The target is the flagellar protein FlgN from Alteromonadaceae.

Target sequence: MTNAFEIVNQQMQQLEELSGLLSQELDAFTHRDPAKIIDIAESKVKTLTTITELDAQLSQLPNLSALKSEAKFSQLVEQCAVKLNELKTQNAVNERVIKTSLNNVTQLKQSLLSLKNANAMTYDKKGKAMTQTLGAGIKA

Starting minibinder sequence: SNSPPDDDELEALRRAIEEVKSLLREILGDDDVTDDDAVAFMLGFPAAREQGESPKDAAKMLLDVLRRRLAARAAASSQ

Modelled complex:
């Protein structure tokens, strides 16, 4: 039997799991643990999906309005809301770090290609200098 | 604004990992470059840039680190 208290308790468990995931995500960025970042991102999506499903189940309960006036239930719901707001702030910080990495990928790839072409630059310098000499000497 | 990272962002991350990994394998001529190596570049590059390294110097530093790691992997396999 699933009741309102059980649903909200499950939401709190999921929010605590999300808190751990967000902390591990930030640690992975600062300690360069790349495999963990991908696994954490997938776990975050799964956890947030579960939280959304639990919220939908709660909103469909016919006695929700009466439950919201009960002190124990109202306190538990408020604890979830406070926790959720804290996690939204942490997630915005983490999201900025991830987006910064993605925004820099093109420049990273271009820099790597520049390093790859260093030996070609040596041959191109010789060929380019010869071409310029010929071009400058033909003006008529 | 309060949403989790969406599926499009995760897919862009996976695609970027594959693209960086493929480029590193091409540059180094070494198929032992892994997804983990590619992600290390994607995280380390903006960090080095924030410390004041030029894009080229940041990429060079990370590439030197990876060359050393690949050599260590090869040595460990040969013991």
């Amino acid at each position: 039997m699933t009741n309102a208290f059980e649903i909200v308790n499950q939401q709190m468990q999921q929010l605590e799991e999300l808190s751990g995931l967000l902390s591990q995500e930030l640690d992975a960025f600062t300690h360069r643990d790349p495999a963990k970042i991908i696994d954490i991102a997938e776990s975050k999506v799964k956890t947030l999906t579960t939280i959304t499903e639990l919220d939908a189940q709660l909103s469909q309960l016919p006695n929700l309005s009466a439950l919201k006036s009960e002190a124990k239930f109202s306190q538990l719901v408020e604890q979830c809301a406070v926790k959720l707001n804290e996690l939204k702030t942490q997630n915005a910080v983490n999201e900025r770090v991830i987006k910064t990495s993605l925004n820099n990928v093109t420049q990273l790839k271009q820099s790597l290609l520049s390093l790859k072409n260093a030996n070609a630059m040596t041959y191109d310098k010789k060929g380019k200098a010869m071409t310029q000499t010929l071009g400058a000497g033909i003006k008529a | 604004s309060n949403s989790p990272p969406d599926d499009d962002e995760l897919e862009a991350l996976r695609r970027a990992i594959e693209e960086v990994k493929s480029l590193l394998r091409e540059i180094l001529g070494d198929d032992d470059v892994t997804d983990d190596d590619a992600v290390a570049f994607m995280l380390g590059f903006p960090a080095a840039r924030e410390q004041g390294e030029s894009p080229k110097d940041a990429a060079k530093m990370l590439l030197d680190v990876l060359r050393r790691r690949l050599a260590a992997r090869a040595a460990a396999s040969s013991q």

All structures and binding outcomes described here are computed predictions rather than measurements.

The first trial, A12R+L43Q, is predicted to bind far better than the starting design. In the binder's first helix, Arg12 lies against target Leu102, which alanine only grazed. In the second helix, Gln43 trades leucine's packing on target Phe29 and Ile37 for a hydrogen bond to the Thr30 backbone. The binder shifts, losing the salt bridge from its Arg14 to Glu42 but bringing its Leu13 onto target Ser101 and Val105. This new seating may matter as much as either side chain. The variant becomes the current lead.

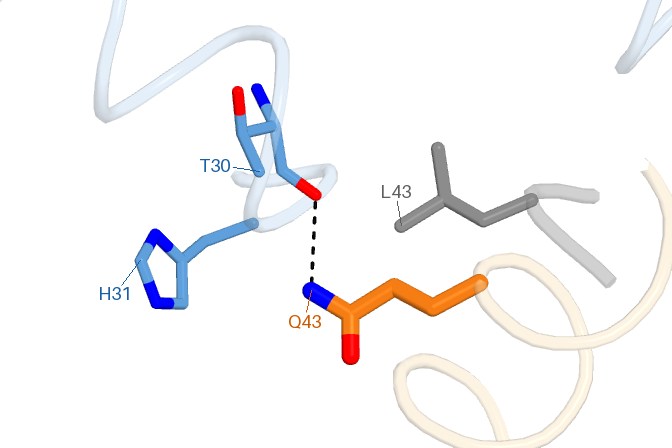
L43Q beside target Thr30 and His31, with the old side chain in gray, the new one in orange and target residues in blue. Here and below, any dashes link polar atoms that lie close in one sampled model; only those that persist from model to model count as bonds in the text.

The second trial, E9R+L23Q in the first helix, is predicted to bind worse than the current lead. Arg9 leaves target Lys99 to form a salt bridge with Glu95. Gln23 hydrogen-bonds to the target's Lys109 backbone but loses leucine's contact with Leu113. The pose moves, and binder Leu13 leaves Ser101 and Val105. The new polar bonds apparently do not repay the lost packing, and neither replacement is kept.

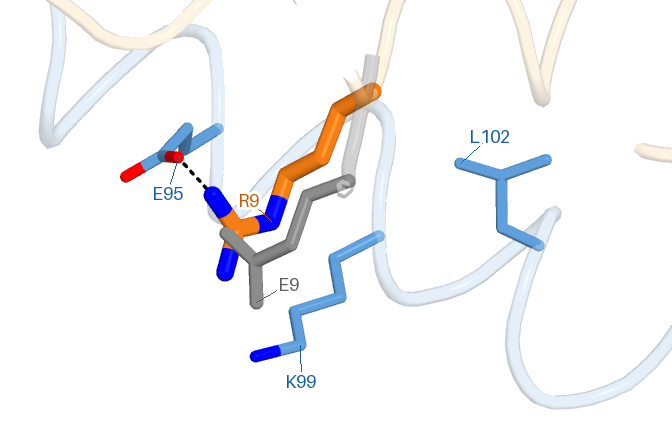
E9R with target Glu95, Lys99 and Leu102.

With R14W+V20E, the third trial is predicted to bind far worse. Both sites are in the first helix, where Arg14 rests on target Pro34 and Ile38, and Val20 on Leu108 and Lys109. The variant cannot be placed reliably, so its contacts are unknown. A bulky ring may crowd the first site, or a carboxylate may be costly to bury against Leu108.

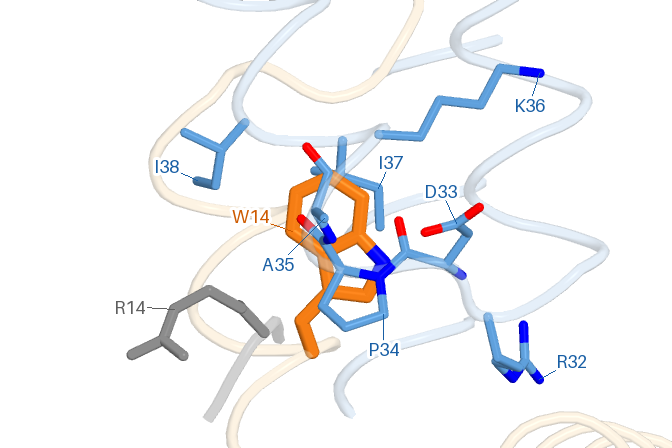
R14W overlaid on the earlier design's pose, near target Pro34, Ile37 and Ile38.

The fourth trial, A40G+P46A in the second helix, is predicted to bind better. Position 40 has no consistent target contact before or after. Ala46 only brushes target Arg32 and Asn104, whereas proline packed against Asn104, and binder Pro55 loses a backbone hydrogen bond to Ser111. The contacts do not explain the gain, although removing a proline may let the helix settle more regularly. Both replacements are carried forward.

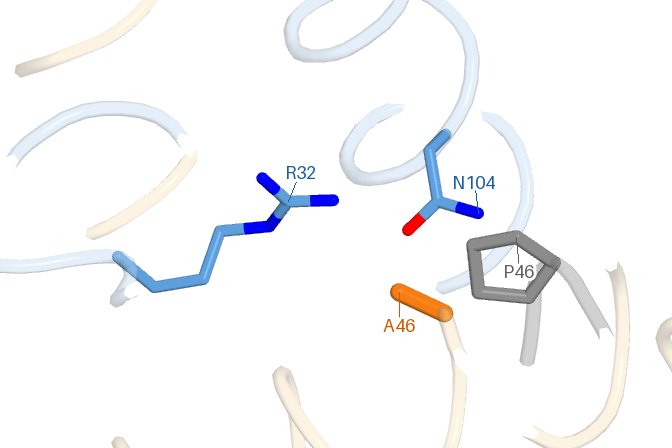
P46A with target Arg32 and Asn104.

R14Q+V39L, the fifth trial, is predicted to bind far worse. Gln14 loses arginine's hold on target Pro34 and Ile38, while Leu39, in the second helix, loses even valine's light contact with His31 and Arg32. The binder shifts, and its Leu13 again leaves Ser101 and Val105. Arginine's long aliphatic stem may suit position 14 better than either a shorter amide or a rigid ring, though neither was tried alone.

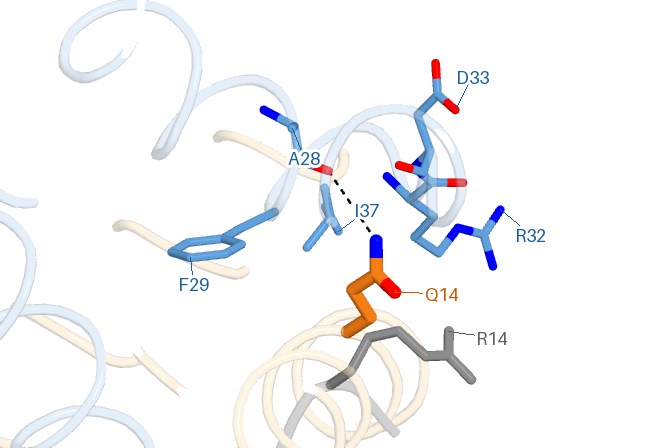
R14Q with target Phe29, Arg32, Asp33 and Ile37.

The sixth trial combines I27V+D36E+V39L and is predicted to bind far worse. Val27, in the first helix, keeps isoleucine's partners, target Leu112 and Lys116, with one less carbon. In the second helix, previously unengaged position 36 now grazes target Arg32, and Leu39 packs against it. However, the pose changes, pulling binder Leu10 off Phe29 and Ile98, and Leu13 off Ser101. Conservative replacements can thus accompany losses well away from their own sites.

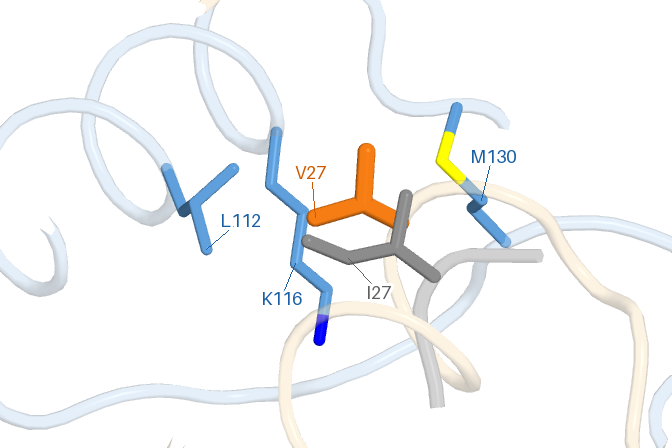
I27V with target Leu112, Lys116 and Met130.

In the seventh trial, I27V+D36E+A59V is also predicted to bind far worse. Val27 retains the same partners, and Glu36 skims target Ala41, Glu42 and Val45. In the third helix, Val59 presses on Ser111 and Leu112, which alanine only lightly touched. The binder again shifts, loosening its Leu10 and Leu13. The pair shared with the previous trial is suspect, but crowding by Val59 could contribute.

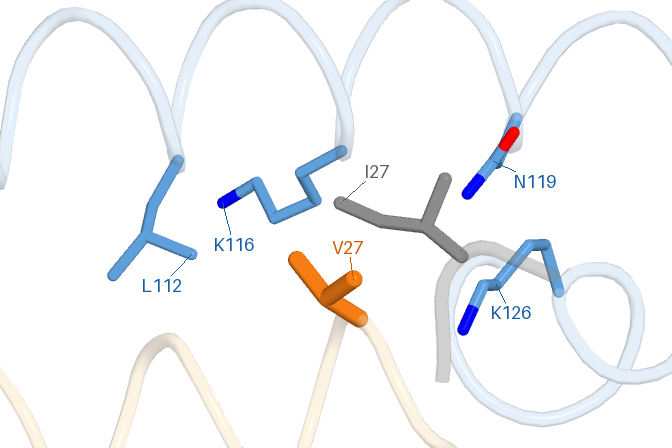
I27V with target Leu112, Lys116, Asn119 and Lys126.

The eighth trial, R25E+F41Y+F45H, is predicted to bind far worse and yields no dependable pose. Arg25, in the first helix, has no regular target partner in the current lead. In the second helix, Phe41 covers target Leu108 and Leu112, and Phe45 covers Asn104, Gln107 and Leu108. Making both rings more polar plausibly weakens their fit around these leucines.

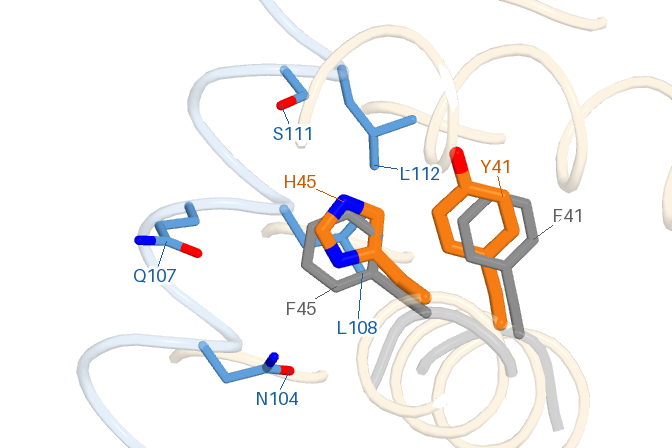
F41Y and F45H overlaid on the earlier design's pose, near target Asn104, Gln107, Leu108 and Leu112.

For the ninth trial, L10A+K60E, the design is predicted to bind better. In the first helix, leucine's packing on target Phe29, Ile37 and Ile98 gives way to alanine's light contacts with Ile37, Ile38, Ala41 and Ile98. In the third, Glu60 settles against Leu115, which lysine scarcely reached. The smaller residue may ease crowding, or the charge reversal may suit this lysine-rich stretch of the target. The pair passes into the current lead.

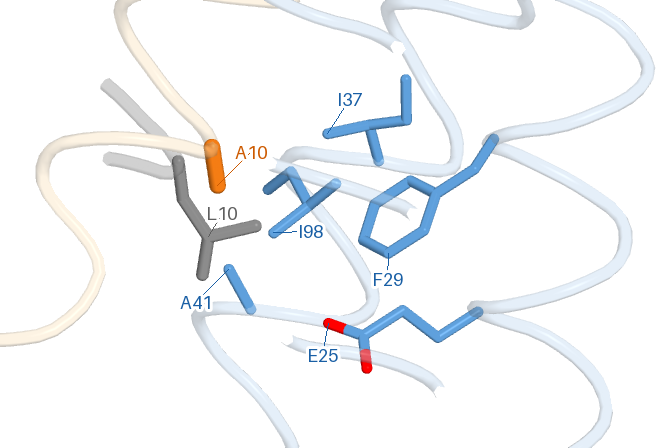
L10A with target Phe29, Ile37, Ala41 and Ile98.

The tenth trial, E9L+R49F+D64E, is predicted to bind better. Leu9 keeps glutamate's contacts with target Ile98 and Lys99, offering a nonpolar surface to the isoleucine and the lysine's stem. Phe49, in the second helix, exchanges a hydrogen bond to Gln107 for packing on Asn104 and Gln107. Position 64, in the third helix, stays clear of the target. Binder Glu26 also gains packing on Lys116, and Gln43 regains its bond to Thr30. Broader nonpolar coverage is a plausible cause, and all three replacements are retained.

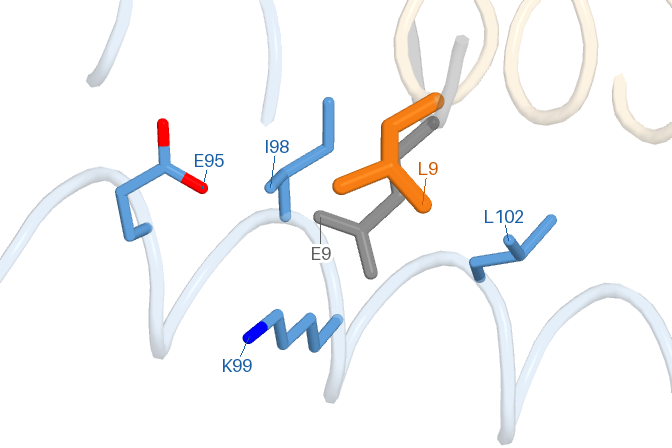
E9L with target Glu95, Ile98, Lys99 and Leu102.

L13N+K56L, the eleventh trial, is predicted to bind far worse. Binder Leu13 sits among target Phe29, Ile37, Ser101, Leu102 and Val105, but asparagine keeps only Phe29. In the third helix, Leu56 gives up lysine's hydrogen bond to Ser114 for packing on Ser111 and Leu115. The pose shifts, and binder Ile17 loses Arg32 and Val105. A polar amide probably cannot replace leucine in this largely hydrophobic pocket.

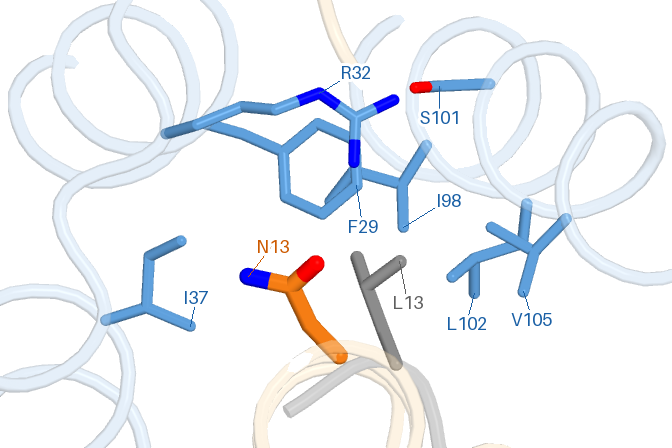
L13N with target Phe29, Ile37, Ser101, Leu102 and Val105.

The twelfth trial, L23M+F41Y, is predicted to bind far worse. Met23 still meets target Lys109, Leu112 and Leu113, and Tyr41 still meets Leu108 and Leu112. Elsewhere, binder Leu13 loses Ser101 and Val105, and Arg14 loses Pro34. Keeping the same neighbours need not preserve the fit: the added hydroxyl or the more flexible methionine may disturb how the helices sit.

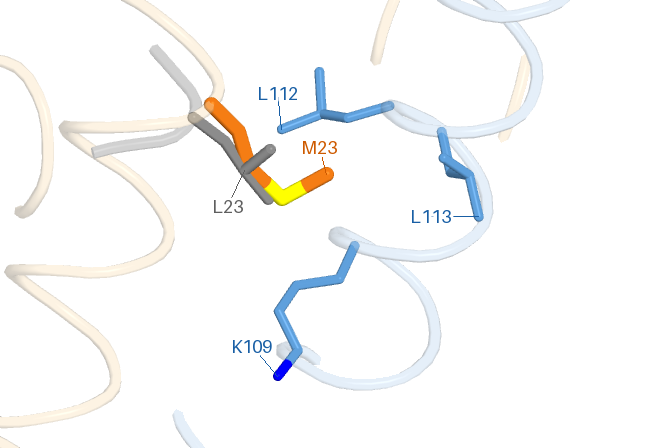
L23M with target Lys109, Leu112 and Leu113.

With F41W+F45W, the thirteenth trial is predicted to bind far worse, and no reliable arrangement emerges. These second-helix phenylalanines share target Leu108 in the current lead. Tryptophan preserves their aromatic character, but two larger rings may not fit side by side there.

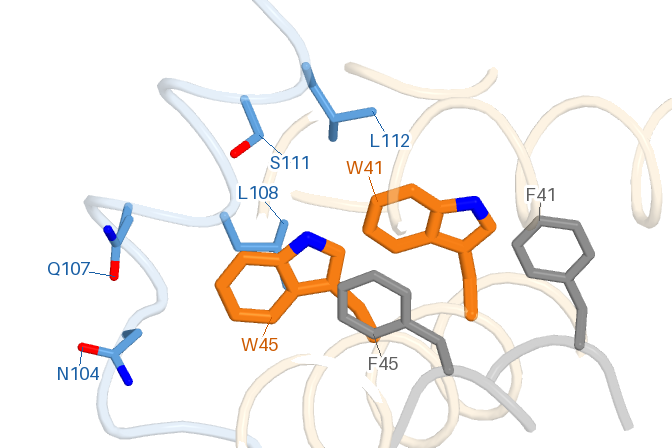
F41W and F45W with target Asn104, Gln107, Leu108 and Leu112.

The fourteenth trial, E26I+F41W+E60F, is predicted to bind far worse. Ile26, in the first helix, still touches target Lys116 but cannot form glutamate's salt bridge. Trp41 remains on Leu108 and Leu112, and Phe60 extends from Leu115 to Leu134. The lost charge pair may outweigh the added packing. Position 41 is also suspect, since every variant enlarging its ring fares poorly, though always alongside other replacements.

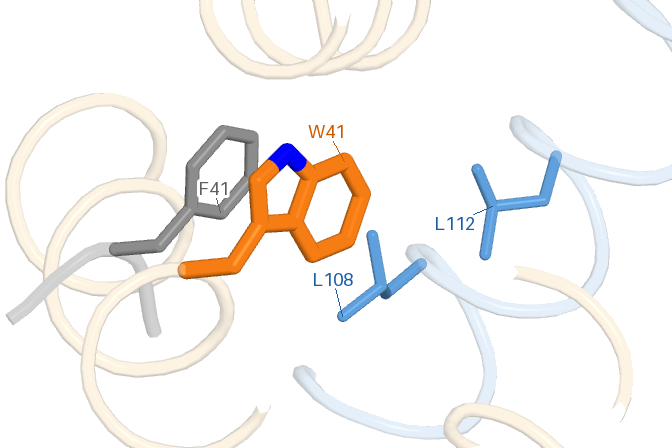
F41W with target Leu108 and Leu112.

In the fifteenth trial, E26Q+K56R is predicted to bind far worse. Gln26 reduces the salt bridge with target Lys116 to a hydrogen bond. Arg56 keeps the bond to Ser114 and adds contact with Leu115, yet binder Leu13 loses Phe29, Ser101 and Val105. Both neutral replacements at position 26 thus accompany large predicted losses, suggesting that its charge matters.

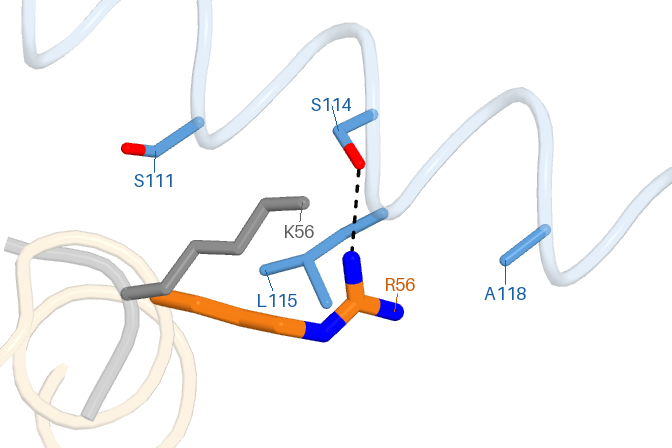
K56R with target Ser111, Ser114, Leu115 and Ala118.

The sixteenth trial, L13S+L23W, is predicted to bind far worse and gives no trustworthy pose. Serine would leave the pocket between target Phe29 and Val105 underfilled, while tryptophan may be too large for leucine's place beside Leu112 and Leu113. Either could unseat the first helix.

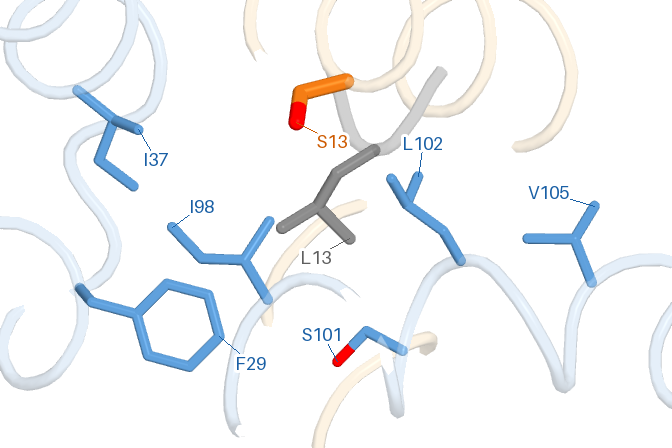
L13S with target Phe29, Ile37, Ile98, Ser101, Leu102 and Val105.

The best design overall is that of the tenth trial, carrying E9L+L10A+A12R+A40G+L43Q+P46A+R49F+K60E+D64E. Its interface is confidently modelled, and it is predicted to bind far better than the starting design.

Final sequence: SNSPPDDDLAERLRRAIEEVKSLLREILGDDDVTDDDAVGFMQGFAAAFEQGESPKDAAEMLLEVLRRRLAARAAASSQ

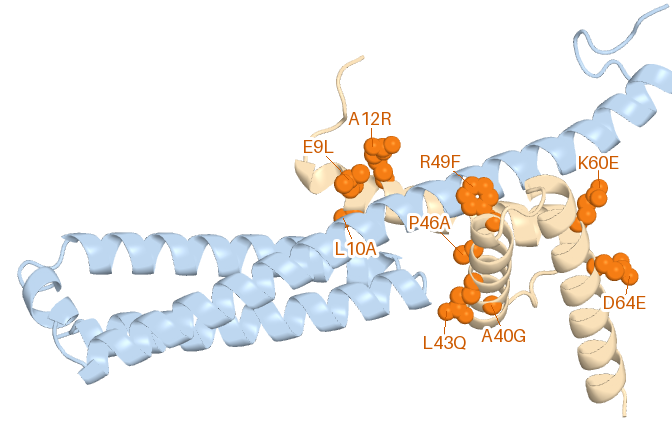
The final complex, with the target in pale blue, the binder in pale orange and side chains that differ from the start as orange spheres.

Against FlgN, the predictions favor a binder whose first helix lays well-sized aliphatic side chains along the target. Leu13 belongs among target Phe29, Ile37, Ser101, Leu102 and Val105, and its loss of contact with Ser101 recurs in poorer variants. Binder Ile17, Val20, Leu23 and Ile27 continue this surface toward Leu112 and Leu113, while Phe41 and Phe45 cover Leu108 from the second helix. Around this core, the predictions favor acidic residues at 19 and 26 facing target Lys109 and Lys116, arginine at 14 against Pro34, and hydrogen bonds from Gln43 to the Thr30 backbone and Lys56 to Ser114. Nonpolar residues at 9 and 49, alanine at 10 and 46, arginine at 12 and glutamate at 60 all accompany predicted gains, although none was tested alone. The changes to avoid appear to be polar residues at 13, 20 or 23, larger or more polar rings at 41 and 45, loss of the charge at 26, and added contacts that come at the cost of Leu13's seating.